# Fitting a minibinder to a mycobacterial ANTAR protein

A histidine sits midway along a helix of this target, an ANTAR domain-containing protein from Mycobacterium. Alanines and leucines surround it, with charged residues farther out on either side. A 79-residue minibinder lays its first two helices against this surface.

Target sequence: MNRPGEKFVAKSPEAADIDAAAAELLDGYSKEMTTTKRLKWITAAAAVHIPAVSHAGITLITHRGVIRSVAASDVDSLVIDNIAQRYLQGPCFEVPKQQRIWRVDDVNSETRWPVFTQEVLSQTSVRSMLSIQLFGHSNGGAVLNLYAEHPNAFDEQTEEISLTFAAHAALAIETDRRTRARREPLVDRDLIAQATGVLMERFNIDASAAFVLLTQLSGKYRQVLPETANRVLNTNAT

Starting binder: SSSSSSSSSKFRKLIRLLMSLIHAKAEGKNVDEDELEKVAFQALKLALARYSGKMSSKEIKKEVKKLMKKAQKLMKKAQ

Predicted starting complex, target first:
């Protein structure tokens, strides 16, 4: 089926598909576009235009370890997120500060997450994976997941392209988070409540006093309240 | 003999620096958002051009070096 307005495709469909992905990203990237649409476009482009990749998705993980699928390209991405949540295993639960990429060359021989990989084998056709940390838990955890139906699909060149897609996804999420912190304070109530709870415990004060302290810190640092709340949540106690 | 070229190694360094900039921005450091976005788009264009074979290794190396300088300048200003 030919799309309206599509230019004549070169002899190699894989090469022409990658050029189309670049053109779509450049044409579709806009500060006016919602973050959800931008992220879905990124994962769809990755799943369609990176030859090795069959499925893609972005997983958000909260401080409480709750997974939310964002921008899944298809149902298999959602199934894998459900497996990860059910068994509390998988790359999104690995948050070492120095390691940001998890490559599974062959799901059949992967030992880091034995229940997760067994369920992926039984429920999907996925045989290799690349997971790229966009943000750790302290900044609202996020992971880009790329899946292939053959083992060893993520060679050096494929990984490089995937990392570029990850950078774009990370930038879109960061831009949205700062914009929303300025425009939609209700979304930020969870950050403020969590920071208030940390201050209550750290200083042995009630919620009202903790909120007043948070507002005083916000004023001192000349930051909007959600930024100060995030800073409280990310600061190690000394 | 037929191992990865130096342009591939430098490209990975560029992407690592871009991710570091995004994380610095998320931590509240002062990163010019418009410039970071421009560098990220150009990096994606280079990755796709390299994958498709449309640019020579020499051209890619030149463009990567240019983007690295911009990203390093952004990182210095963020500190």
């Amino acid at each position: 089926m030919n799309r309206p307005g599509e230019k004549f495709v070169a002899k190699s469909p894989e090469a022409a598909d990658i050029d189309a992905a670049a053109a779509e990203l450049l044409d579709g990237y806009s500060k006016e576009m919602t973050t959800t649409k931008r992220l879905k476009w990124i994962t769809a482009a990755a799943a369609v235009h990176i030859p090795a990749v069959s499925h893609a998705g972005i997983t958000l993980i909260t401080h409480r370890g709750v997974i939310r699928s964002v921008a899944a390209s298809d149902v298999d991405s959602l199934v894998i997120d459900n497996i990860a949540q059910r068994y509390l295993q998988g790359p999104c639960f690995e948050v070492p500060k120095q390691q940001r990429i998890w490559r599974v060359d062959d799901v059949n021989s992967e030992t880091r997450w034995p229940v997760f990989t067994q369920e992926v084998l039984s429920q999907t056709s996925v045989r290799s994976m690349l997971s790229i940390q966009l943000f750790g838990h302290s900044n609202g955890g996020a992971v880009l997941n790329l899946y292939a139906e053959h083992p060893n699909a993520f060679d050096e060149q494929t990984e490089e392209i995937s990392l570029t897609f990850a950078a774009h996804a990370a930038l879109a999420i960061e831009t949205d988070r700062r914009t929303r912190a300025r425009r939609e304070p209700l979304v930020d109530r969870d950050l403020i409540a969590q920071a208030t709870g940390v201050l209550m415990e750290r200083f042995n004060i009630d919620a009202s006093a903790a909120f007043v302290l948070l507002t005083q810190l916000s004023g001192k640092y000349r930051q909007v309240l959600p930024e100060t709340a995030n800073r409280v949540l990310n600061t190690n106690a000394t | 003999s037929s191992s990865s070229s130096s342009s591939s190694s430098k490209f990975r360094k560029l992407i690592r620096l871009l991710m570091s900039l995004i994380h610095a921005k998320a931590e509240g450091k002062n990163v010019d958002e418009d410039e970071l976005e421009k560098v990220a788009f150009q990096a994606l264009k280079l990755a796709l051009a390299r994958y498709s074979g449309k640019m020579s290794s020499k051209e890619i190396k030149k463009e990567v070096k240019k983007l690295m300088k911009k990203a390093q300048k952004l990182m210095k200003k963020a500190q």

All structures here are predicted, and every outcome is computed from them rather than measured. Each step alters the running best and is compared with it.

## Helix 1 beside the target's F135

The first step changes I to M at position 22, and the design ranks far lower. The isoleucine rests against the target's F135, A167, A170 and L171, whereas the methionine version cannot be placed reliably. This nonpolar patch may prefer a compact, branched side chain to a long, flexible one.

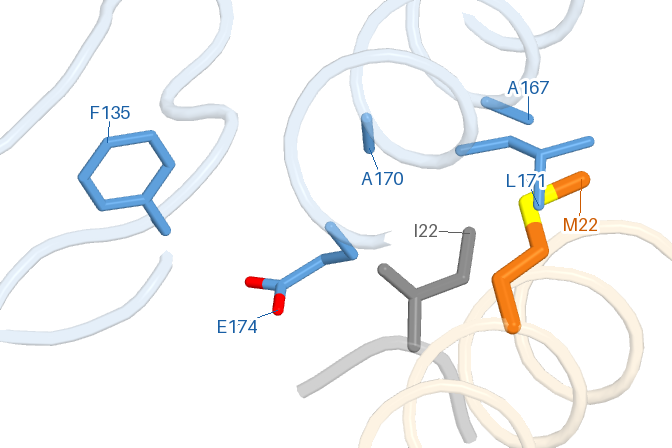
I to M at position 22, with the old side chain gray, the new one orange, and target residues including F135, A170 and L171 blue. The close-ups each come from a single predicted structure, whose polar contacts are dashed; some don't hold up in repeat predictions, and the text doesn't count them.

Changing A to L at position 26 is strongly disfavored by the calculation. Alanine only grazes the target's F135 and E174, while leucine presses against both and reaches R177. However, the binder's E33 now lies near the target's E174, and repulsion between them may outweigh the added packing.

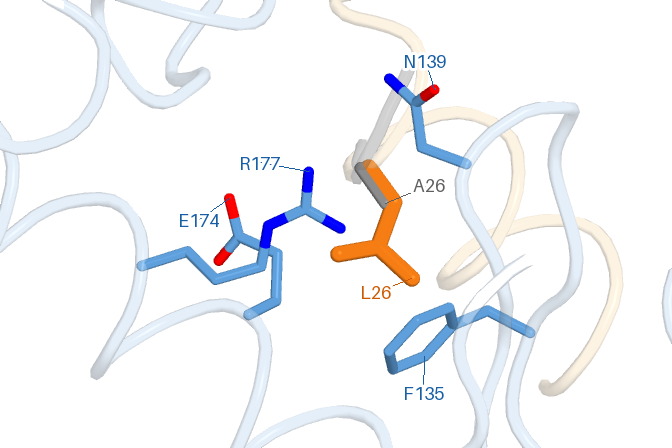
A to L at position 26, near target F135, E174 and R177.

## Helix 2 across the central histidine

With F to V at position 41, the design ranks higher and becomes the running best. Phenylalanine touches the target's L26, Y29 and central histidine, H168; valine gives up Y29 and keeps the others. Nearby, the binder's K45 replaces its L48 against the target's A22. The smaller side chain perhaps lets helix 2 settle more comfortably.

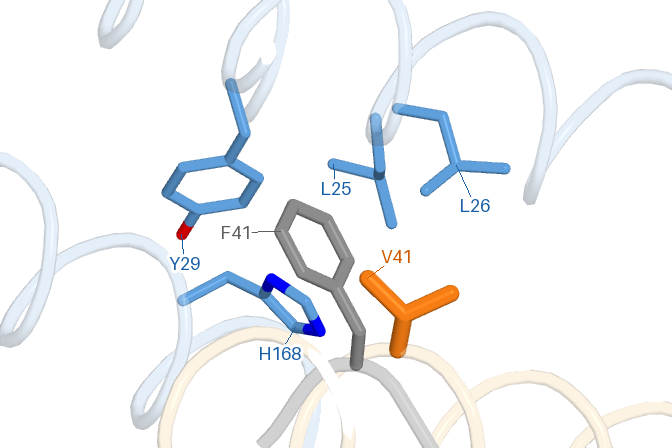
F to V at position 41, near target L26, Y29 and H168.

Next door, A to S at position 40 is predicted to bind much more weakly. Alanine nestles against the target's H168 and hydrogen-bonds to it through the backbone. Serine also makes a hydrogen bond, but the packing disappears and the binder shifts, suggesting that a hydroxyl suits this close fit poorly.

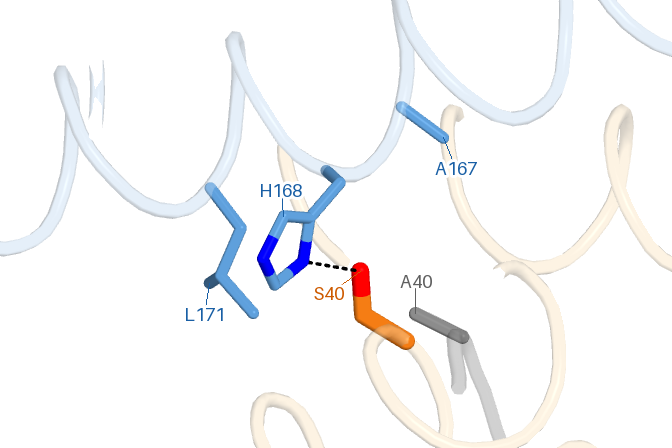
A to S at position 40, near target A167, H168 and L171.

## Around the interface and out to helix 3

One step pairs L to F at position 36 with R to K at position 50, and it ranks far lower. Both positions keep their target partners, L171 for packing and E160 for a salt bridge. The losses fall on binder helix 1, which lets go of the target's T164, F135 and L134 backbone. Neither change can be blamed alone.

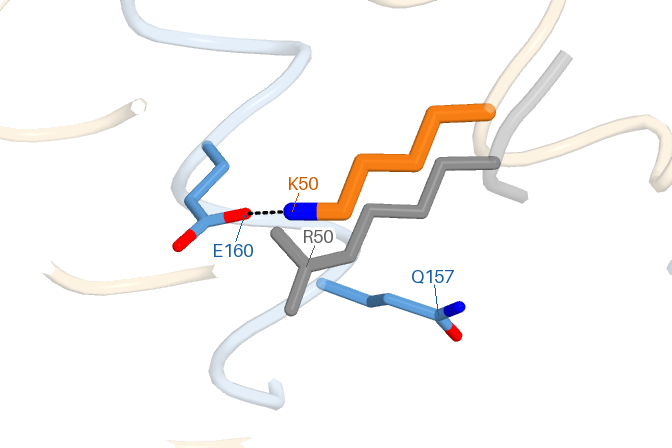
R to K at position 50, near target Q157 and E160.

On helix 3, K to A at position 61 is predicted to be neutral. Neither residue makes lasting contact with the target, which probably explains the indifference. The running best keeps its lysine.

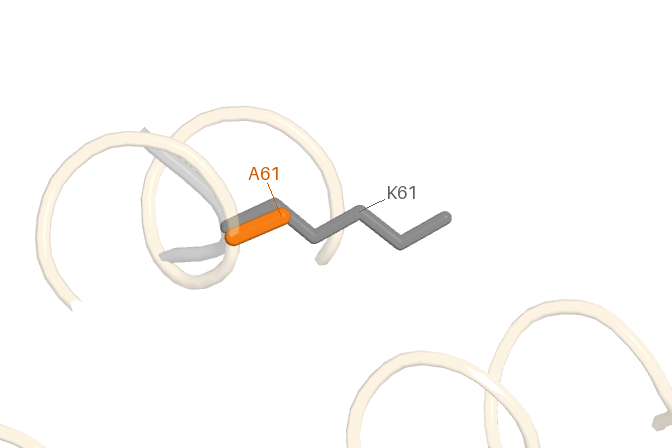
K to A at position 61, with no target residue close enough to show.

Changing F to E at position 11 makes the design much less likely to bind, by the model. The ring lies against the target's E160 and T164. Glutamate loses that packing and brings its own negative charge close to E160, a likely source of repulsion.

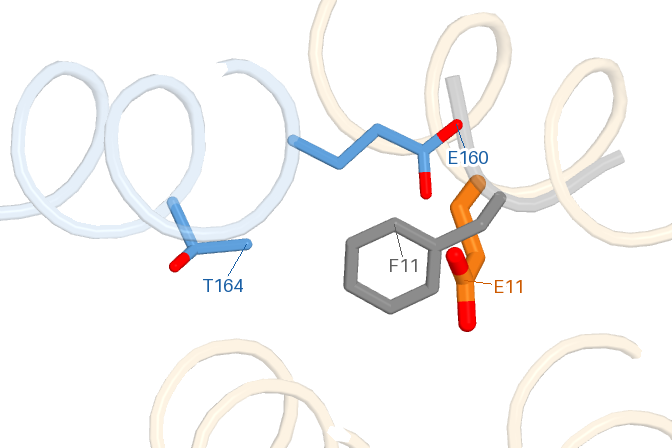
F to E at position 11, near target E160 and T164.

Together, F to Y at position 11 and L to H at position 44 are predicted to be strongly deleterious. Beforehand, the binder's F11 meets target E160 and T164, and its L44 meets target L25, T164 and F165. Afterward, no dependable bound arrangement emerges. Both changes add polarity at packed positions, and either could be responsible.

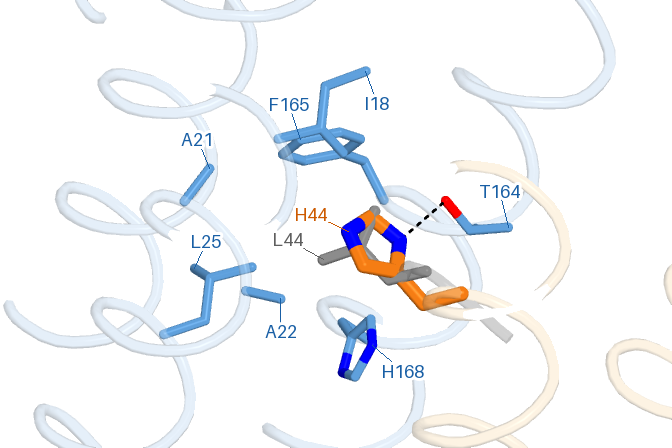
L to H at position 44, near target L25, T164, F165 and H168.

The calculation heavily disfavors L to N at position 36. Leucine leans on the target's L171, and with asparagine the binder's placement becomes uncertain. A polar amide is probably a poor partner for that hydrocarbon side chain.

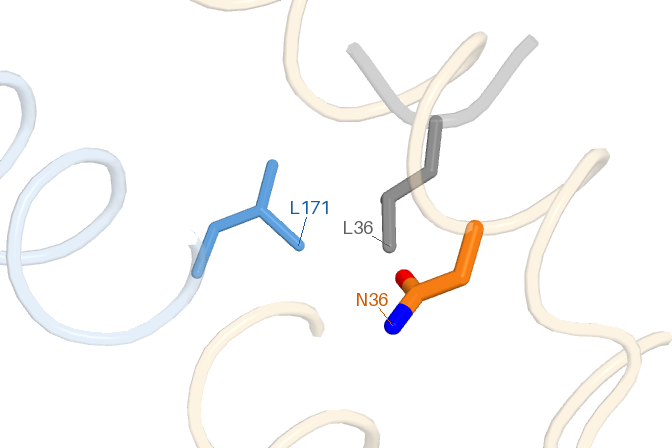
L to N at position 36, beside target L171.

With Y to N at position 51, the design ranks about the same, and the tyrosine stays. Its ring spans the target's P13, P51, Q157 and I161, while asparagine retains only P51 and I161. The extra reach seems to contribute little.

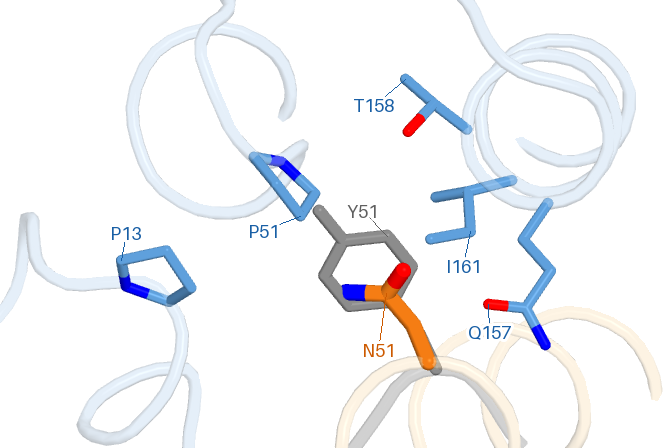
Y to N at position 51, near target P13, P51, Q157 and I161.

## The histidine and the charged edges

Changing A to T at position 40 ranks lower. Threonine preserves alanine's packing and backbone hydrogen bond with the target's H168, and also touches A167 and L171. Contacts shuffle elsewhere, with the binder's F11 leaving target T164 and its L48 leaving target I18. Since the smaller serine also ranks below alanine, the shared hydroxyl is a plausible liability, perhaps partly offset here by threonine's methyl group.

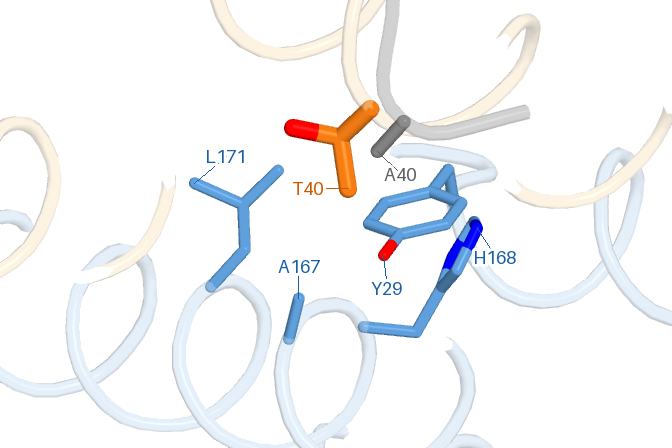
A to T at position 40, near target A167, H168 and L171.

R to Q at position 50 is predicted to weaken binding greatly. Arginine's salt bridge to the target's E160 gives way to a backbone hydrogen bond with Q157, and the binder's distant K25 loses its bridge to target E174. A neutral amide appears to be a poor substitute for positive charge at this acidic edge.

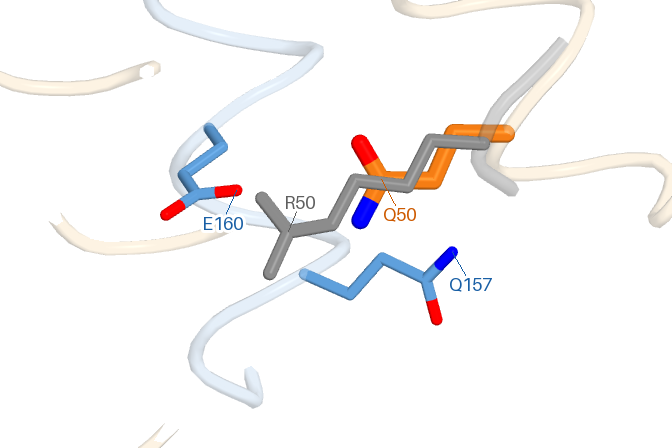
R to Q at position 50, near target Q157 and E160.

K to M at position 25 is favored by the calculation and joins V41 in the running best. Lysine forms a salt bridge with the target's E174 but also sits near its positively charged R178. Methionine packs against both and against L171. The binder's A26 gains a backbone hydrogen bond to target R177, although its E33 loses one to target T175. Less repulsion and broader packing plausibly repay the lost salt bridge.

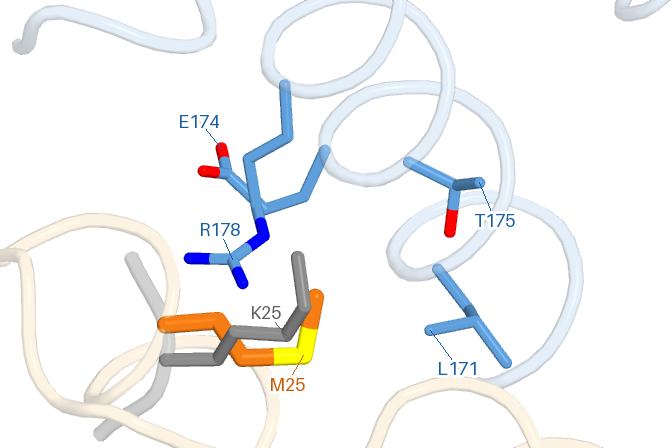
K to M at position 25, near target L171, E174 and R178.

## The middle of the interface

After L to Q at position 18, the design is less likely to bind, by the model. Leucine has no consistent target contact, and glutamine merely brushes the target's A167, so direct contacts explain little. The effect may be indirect, as helix 1 loses hydrogen bonds to the target's L134 and R177.

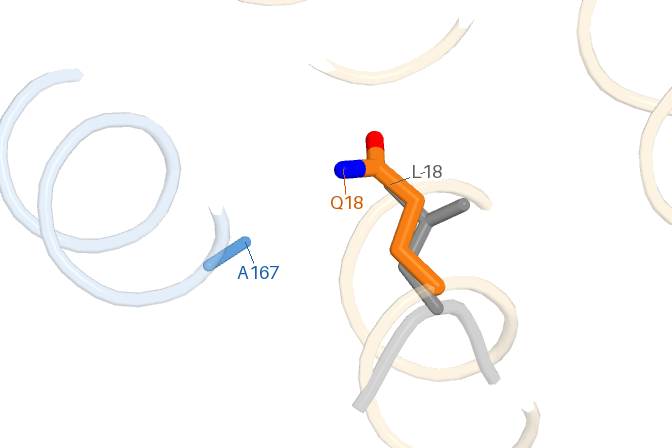
L to Q at position 18, near target A167.

Combining I to Y at position 15 with L to I at position 44 is predicted to be beneficial, and both are kept. Position 15 stays on the target's L163 and trades T164 for A167. Position 44 holds the target's T164 and F165 and adds H168. Meanwhile, the binder's R12 gains a salt bridge to target E160, though some other helix 1 contacts lapse. The center may fit more snugly, but the credit cannot be divided between the changes.

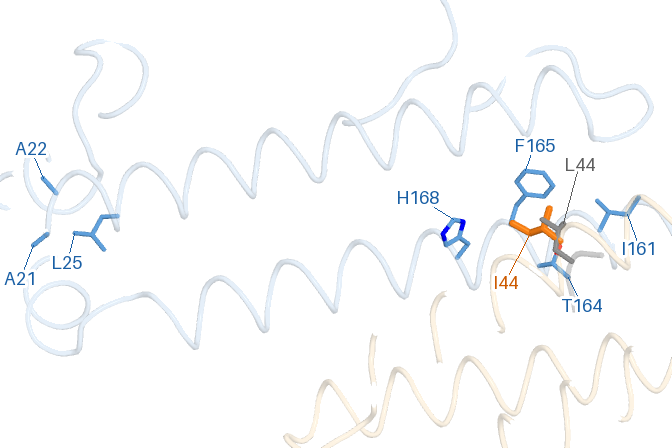
L to I at position 44, near target T164, F165 and H168.

## The whole interface

The best design overall carries Y15, M25, V41 and I44, and it ranks far higher than the start, with a confidently predicted interface.

Final binder: SSSSSSSSSKFRKLYRLLMSLIHAMAEGKNVDEDELEKVAVQAIKLALARYSGKMSSKEIKKEVKKLMKKAQKLMKKAQ

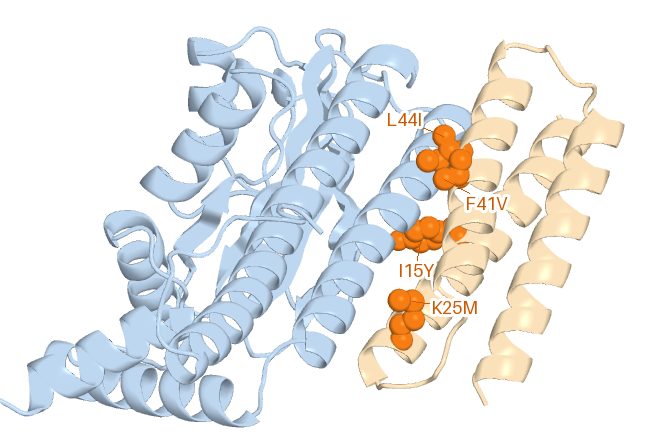
The final complex, with the target pale blue, the binder pale orange, and side chains that differ from the start as orange spheres.

The predictions favor a binder with a closely fitted, largely nonpolar center. Around the target's H168, that means alanine at binder position 40 and valine rather than phenylalanine at 41, with Y15 and I44 supported only as a pair. Around the target's L171, it means isoleucine at 22, leucine at 36 and an uncharged methionine at 25, where opposite target charges meet. Near the target's acidic E160, the preferred binder residues are phenylalanine at 11 and arginine at 50.

The same predictions argue against a hydroxyl at position 40, polar amides at 18, 36 or 50, a negative charge at 11, methionine at 22 and leucine at 26. Positions 51 and 61 tolerate the changes tried. Extra contact alone is an unreliable guide on this target, where shape and charge appear to matter more.